Our starting design is a nanobody that sits against its target using both its binding loops and its framework. The target is a DUF4365 domain-containing protein from Mycobacteriales.

Here is the target: MSRLGLGVDGAKSRYSQAYLSAVCSQSGHTLQEGRQDEDCWAVDTTVDLTAAPVLVQLKCTSSPKGKRKGDYRIPLKAHWVDSWSTKMVPVYVMLVVVPTLQDEWIEQAGEQTVHRTHAYWERFDPKRHKKAIVLPRSQRFQASTLKTWEMQLNDVFAGGAV

And here is the nanobody: DVQLVESGGGLVQAGGSLRLSCAASGFTFSKYNMYWGRQAPGKGREWVSGIEGKGGKTAYASSVKGRFTISRDNAKNTLYLQMNNLKPEDTALYYCVKPAREGGNFYSAAGGGLYWGQGTQVTVSS

Folding the sequences together gives this model.
């Protein structure tokens, strides 16, 4: 137990939410913090989009498991799939990758601060994502990603009237 | 055929209350999560609230949380929205919304889309 009150797993969970919050601020979106969970997860962070809120399930790791040139694969526990399948709003899964050394997560250089962080995402689909979800390397999370999520949500709402 | 018929809209002063109803037919109502959506003049459609098919879990847009309550009566195939402490910003055409396929969330049948009713007008005067 750290005398600072926060172990590495807890620090990873909090950092992933802080990173998401920073990018959302850059894109002009508000959020509500989710709760910390096991294995460096932060669950049910709510990001407010124009037409509806969405939920983001955050995993933070310093040791990403994937092929050298392949996408990231995250194993899913059955109770996560069950829980996420019942949410009333869209669910996104995000992997936030940080350096192994915690002191290297944030670098202060001159008048700038560098987050040595990469993040990737995929929209959860309960019909496709049963035992694992694959996060494409082409789906890097950044401020423009929020525009993509807005468009995905608007496409759902653009369905015809009955 | 799927039918969603909204009622209960009207003109109300700010601070007032309305209760919207949606009569649903043409599908097994209890198997589907149901939603309320709205469209204010000159704006796009907006999600307002959702409720699980079994009626337990609910969710709300932040702009209406604490003021609106979604409920359903599966025996009567009816969806409700109780709207309290109404504000002029709530003025909109309100829609009953059904996902195309049964499942957990409103994406639940990948790529299925949404069915929208004809809507009921709510106008909140200051």

Every structure and binding outcome we will see is a computational estimate, and none has been measured. Numbering runs sequentially along each chain, without an antibody scheme.

The binder's framework Trp47 makes a backbone hydrogen bond with target Ala51 and rests against Ala52, Pro53, Val89 and Phe157. Binder Tyr35 and Ala59 meet target Met88. From CDR3, Phe106 covers target Pro90, Val156 and Phe157, while Tyr107 lies against Pro90 and Arg123. We compare each candidate with the best design so far, which we call the parent sequence.

## Candidate 1: Y107V

With Y107V, the binder is expected to bind less tightly. Valine may be too short to replace the CDR3 tyrosine against target Pro90 and Arg123, though the variant cannot be placed reliably.

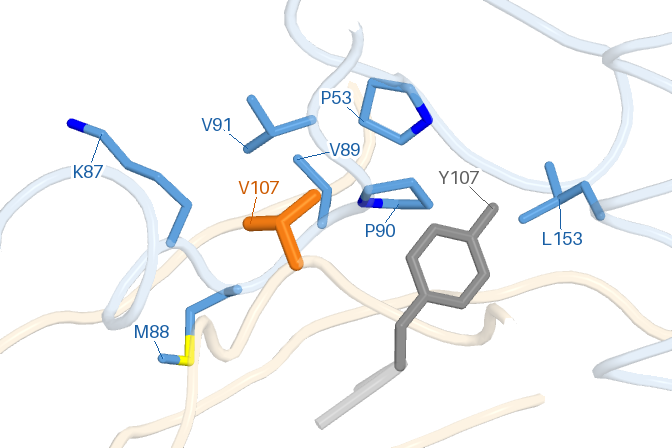
Y107V is laid onto the parent's pose near target Val89 and Pro90, with the old side chain gray, the new one orange and target residues blue. Here and below, any dashes link polar atoms that lie close in one sampled model; the description keeps to bonds found in a majority of the models.

## Candidate 2: Y35I

We make Y35I, and the binder is now predicted to bind more readily. This CDR1 position gives up its packing against target Met88 and only grazes Phe157, so the contacts hardly explain the gain. We carry Ile35 forward.

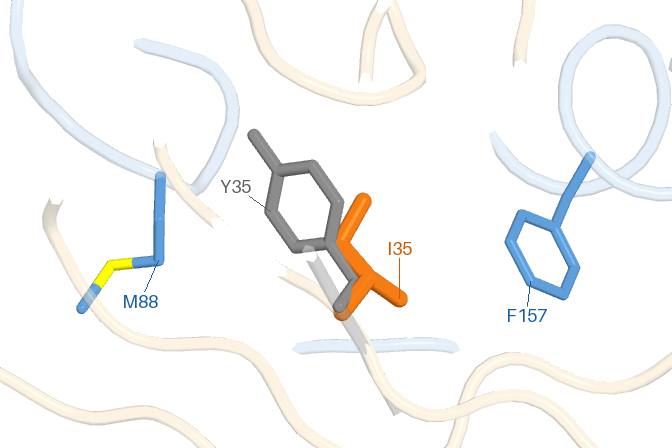
Y35I is shown with target Met88 and Phe157.

## Candidate 3: Y107G

If we introduce Y107G, we see looser predicted binding. In the new parent sequence, binder Tyr107 lies against target Val89, Pro90 and Leu153. Glycine has no side chain to cover that hydrophobic patch, which may be why no dependable pose emerges.

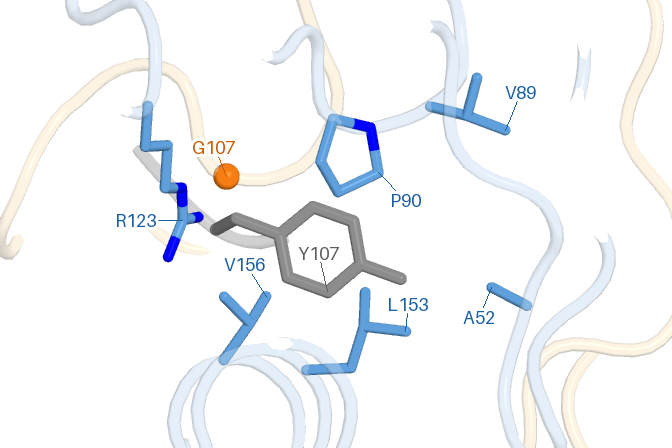
Y107G is shown with target Val89, Pro90 and Leu153.

## Candidate 4: G50Y

The computed verdict on G50Y is much worse binding. Gly50, in CDR2, just brushes target Met88. The variant's placement is uncertain, but a tyrosine ring may simply need more room than this spot offers.

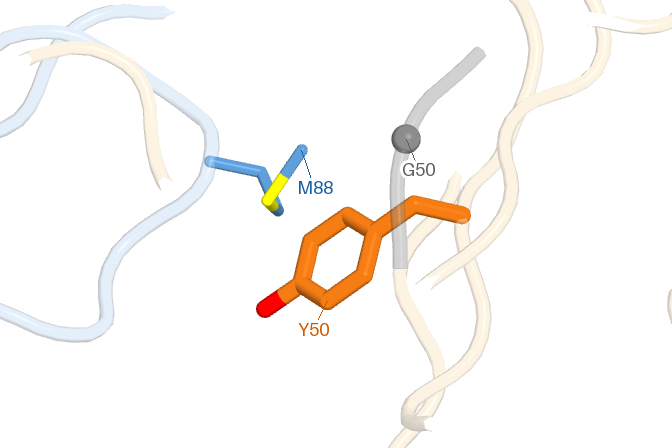
G50Y appears beside target Met88.

## Candidate 5: G50A and Y107F

The G50A and Y107F variant is predicted to bind less strongly. The binder gains a methyl group near target Met88 and loses the hydroxyl from the ring that meets Pro90. Its pose is unreliable, and we cannot blame either substitution alone.

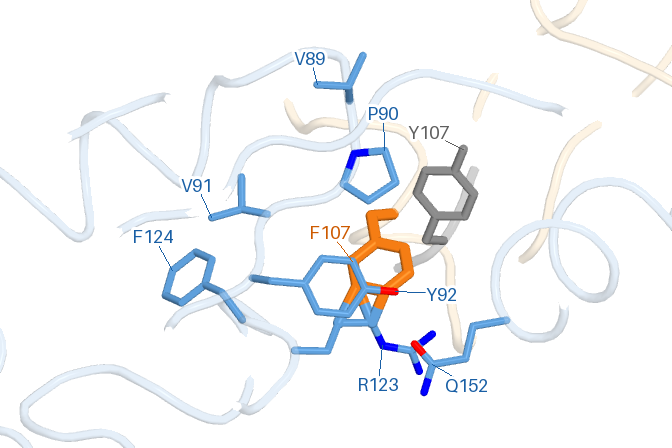
Y107F is shown with target Val89, Pro90 and Arg123.

## Candidate 6: G50K

With G50K, the binder is expected to bind far less tightly. Lysine brings length and charge where glycine only skims target Met88. We get no trustworthy pose, but crowding would fit both this result and the one for tyrosine.

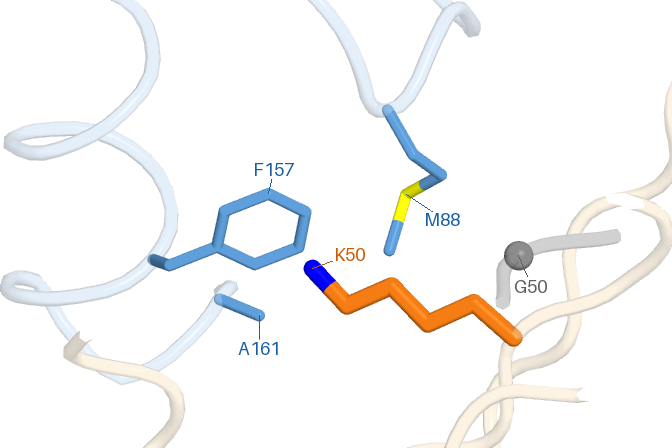
G50K appears with target Met88, Phe157 and Ala161.

## Candidate 7: I35V and G50Y

We pair I35V with G50Y, and the binder is now predicted to bind far less readily. The parent's residues lightly touch target Phe157 and Met88, respectively, while the variant has no clear placement. Trimming position 35 apparently fails to rescue tyrosine at 50.

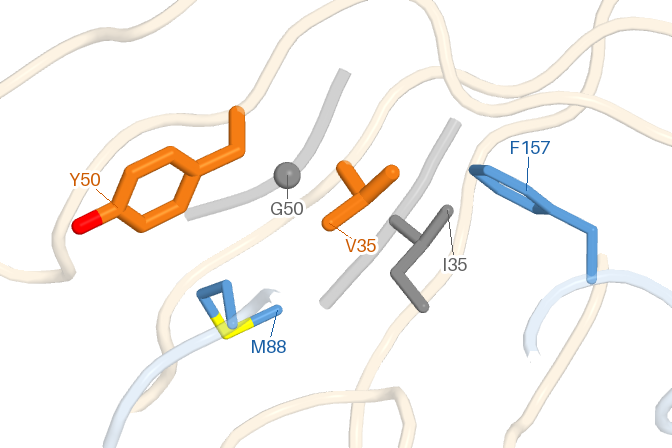
I35V and G50Y are shown with target Met88 and Phe157.

## Candidate 8: K57E and Y107M

If we introduce K57E and Y107M, we see much tighter predicted binding. In CDR2, Lys57 sits near target Lys87, positive beside positive. Glutamate removes that pairing and just grazes Met88.

In CDR3, methionine keeps tyrosine's contacts with target Pro90 and Leu153, drops Val89, and adds Arg123, Gln152 and Val156. Binder Phe106 also reaches target Ala52. Reduced repulsion and a flexible hydrophobic chain could each help, but we cannot divide the credit. Both substitutions enter the parent sequence.

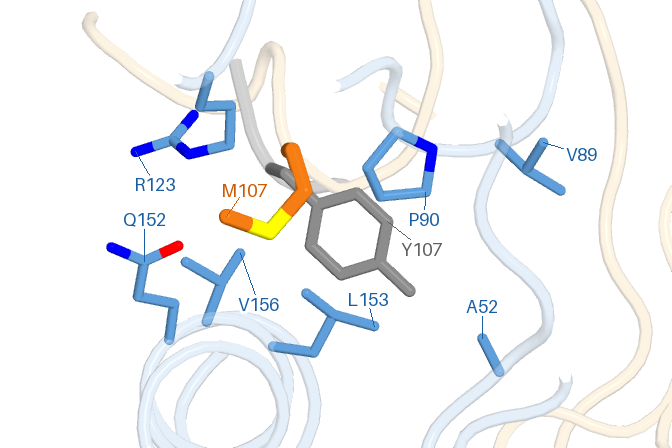
Y107M is shown with target Pro90, Arg123, Gln152, Leu153 and Val156.

## Candidate 9: R101W and L114I

For R101W with L114I, the computed verdict is much worse binding. In CDR3, Arg101 lies against target Lys127, whereas tryptophan merely brushes Val156. Binder position 114 moves from target Phe157 to Val156.

The whole binder shifts, too. Among other changes, its Trp47 gains a backbone hydrogen bond to target Ala51, while its Asn105 leaves Lys87 and Met88 for Pro126. Either substitution could be responsible.

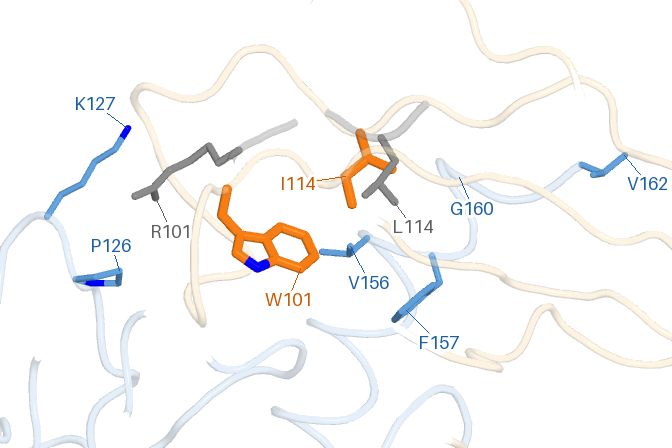
R101W and L114I appear with target Lys127, Val156 and Phe157.

## Candidate 10: Y115P

The Y115P variant is predicted to bind less strongly. This CDR3 tyrosine rests on target Val162, and proline finds no lasting contact. Although binder Trp47 gains its backbone bond, Ile35, Leu114 and Trp116 all lose target Phe157. Proline's constrained backbone may unsettle its neighbours.

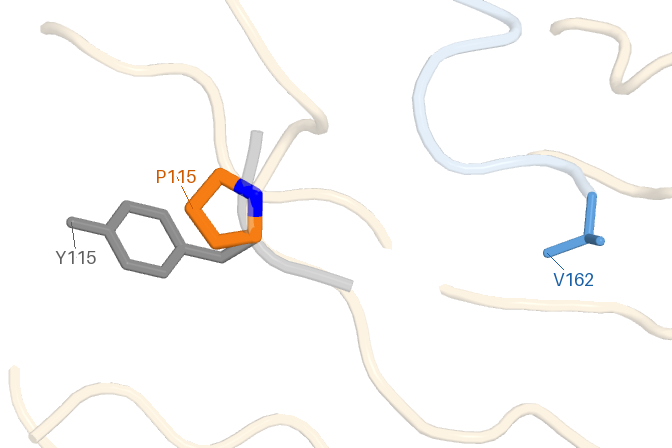
Y115P is shown with target Val162.

## Candidate 11: S108N

With S108N, the binder is expected to bind more tightly. The CDR3 serine has no consistent partner, while asparagine lightly touches target Phe124, Asp125 and Pro126.

Elsewhere, binder Trp47 and Ser62 gain hydrogen bonds to target Ala51 and Asp48, respectively, and Leu114 picks up Val156. In exchange, binder Ile35 leaves target Phe157, and Asn105 loses its bond to the Lys87 backbone. The benefit may therefore be largely indirect. We carry Asn108 forward.

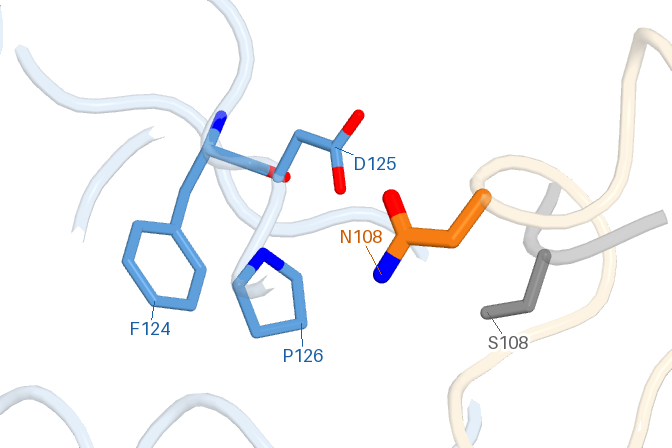
S108N appears with target Phe124, Asp125 and Pro126.

## Candidate 12: L114I

We make L114I alone, and the binder is now predicted to bind far less readily. Leucine covers target Val156 and Phe157, on a helix. Isoleucine instead meets Gly160 and forms a backbone hydrogen bond with Ala161. Branching closer to the backbone probably suits that hydrophobic surface poorly, and the new bond does not appear to compensate.

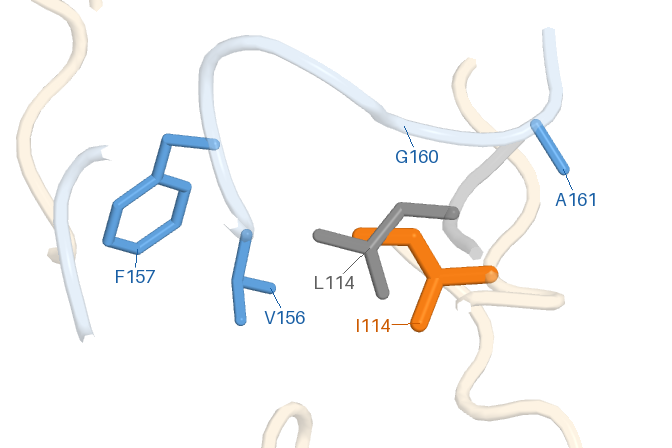
L114I is shown with target Val156, Phe157, Gly160 and Ala161.

## Candidate 13: I35Y

If we introduce I35Y, we see roughly steady predicted binding. By now binder Ile35 has no persistent target contact. The restored tyrosine skims target Met88, and binder Arg45 gains a hydrogen bond to the Phe157 backbone. Isoleucine's earlier advantage seems to depend on its surroundings, but it stays in the parent sequence.

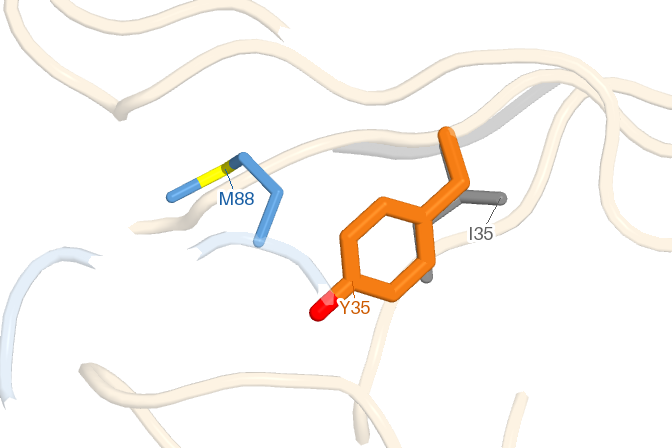
I35Y appears beside target Met88.

## Candidate 14: E52I and R101K

For E52I with R101K, the computed verdict is little change in binding. In CDR2, Glu52 grazes target Thr86 and Met88, while isoleucine settles against Met88. Binder Arg101 has no stable partner here, and lysine puts its charge near target Lys127. A gain and a penalty may cancel, or neither may matter much. We keep neither.

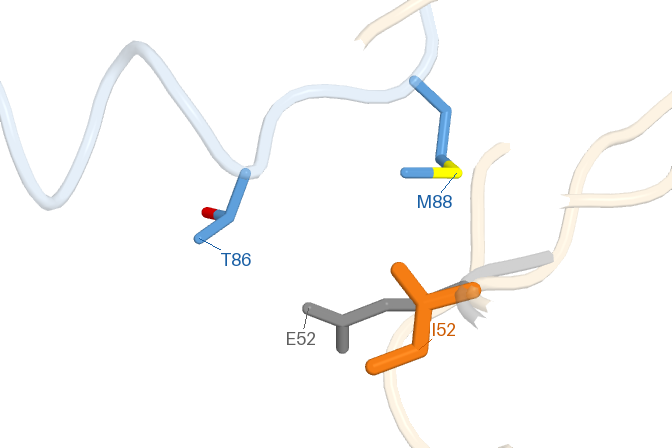
E52I is shown with target Thr86 and Met88.

## Candidate 15: N105T

The N105T variant is predicted to bind less strongly. At this CDR3 position, both residues lie against target Met88 and Val89, but only asparagine forms a hydrogen bond to the Val89 backbone. The shorter threonine probably cannot reach, which would account for the loss.

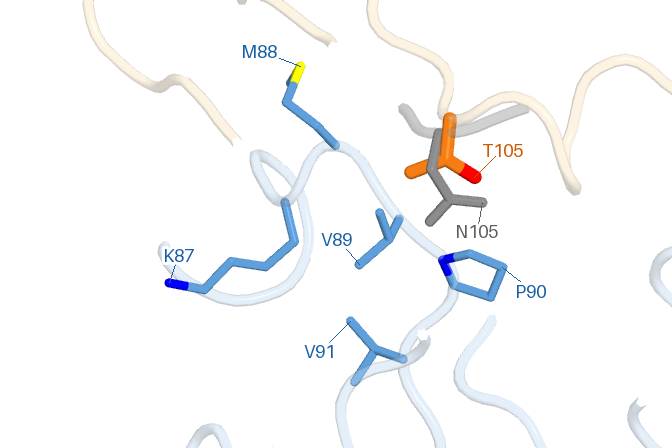
N105T appears with target Met88, Val89 and Pro90.

## Candidate 16: E52G

With E52G, the binder is expected to bind about as tightly. Glycine loses a glancing contact with target Thr86 and still brushes Met88, suggesting that the glutamate contributes little. The parent sequence stays as it is.

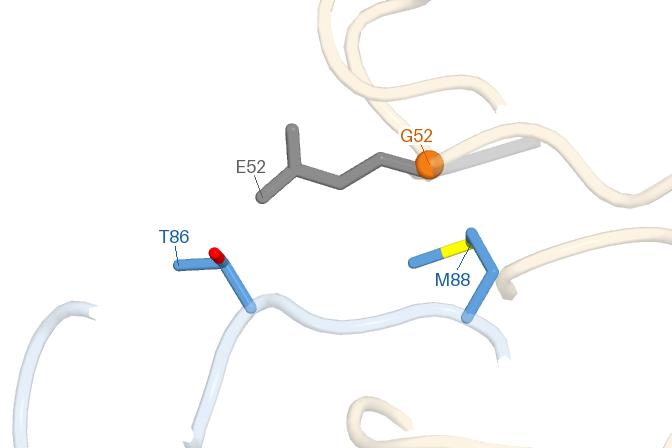
E52G is shown with target Thr86 and Met88.

## Candidate 17: M107F

We make M107F, and the binder is now predicted to bind far less readily. Phenylalanine keeps all of methionine's partners and adds target Tyr92. However, binder Ser62 loses its bond to target Asp48, and Phe106 leaves Ala52. Binder Asn105 stops packing against target Val89, though it gains a bond to the Lys87 backbone. The rigid ring may fit only at the expense of the wider interface.

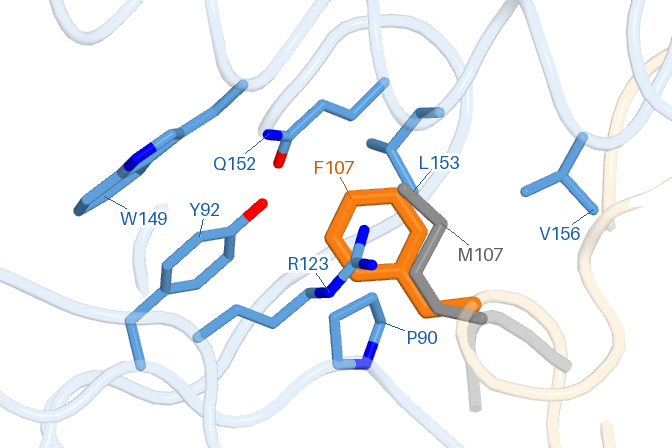
M107F appears with target Pro90, Tyr92, Arg123 and Leu153.

## What the predictions favor

The best design overall is candidate 11, which carries Y35I, K57E, Y107M and S108N. Its interface is modelled with confidence, and its predicted binding is far better than the starting design's.

Here is its sequence: DVQLVESGGGLVQAGGSLRLSCAASGFTFSKYNMIWGRQAPGKGREWVSGIEGKGGETAYASSVKGRFTISRDNAKNTLYLQMNNLKPEDTALYYCVKPAREGGNFMNAAGGGLYWGQGTQVTVSS

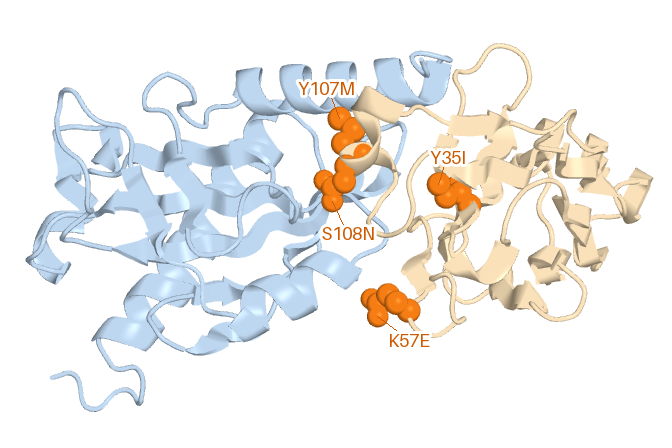
The whole final complex shows the target in pale blue and the binder in pale orange, with side chains that differ from the start as orange spheres.

So what does this target want? The predictions favor hydrophobic cover for its Met88 to Pro90 loop and for the helix bearing Leu153, Val156 and Phe157. The binder supplies that mainly through framework Trp47 and Trp116 and CDR3 Phe106, Met107 and Leu114. Shape matters here, with flexible methionine preferred to phenylalanine at 107, and leucine to isoleucine at 114.

Around that core, the favored binder has Asn105 bonding to the target backbone, Ser62 bonding to target Asp48, and asparagine at 108. It also has glutamate at 57 in place of a lysine near target Lys87, although that substitution is never tested alone. Binder position 52 looks tolerant, and 35 takes isoleucine or tyrosine in the final setting.

The predictions argue against large side chains in place of binder Gly50, small ones at 107, and proline at 115. They also favor judging a substitution across the whole interface, since an added contact in one place can come with losses elsewhere.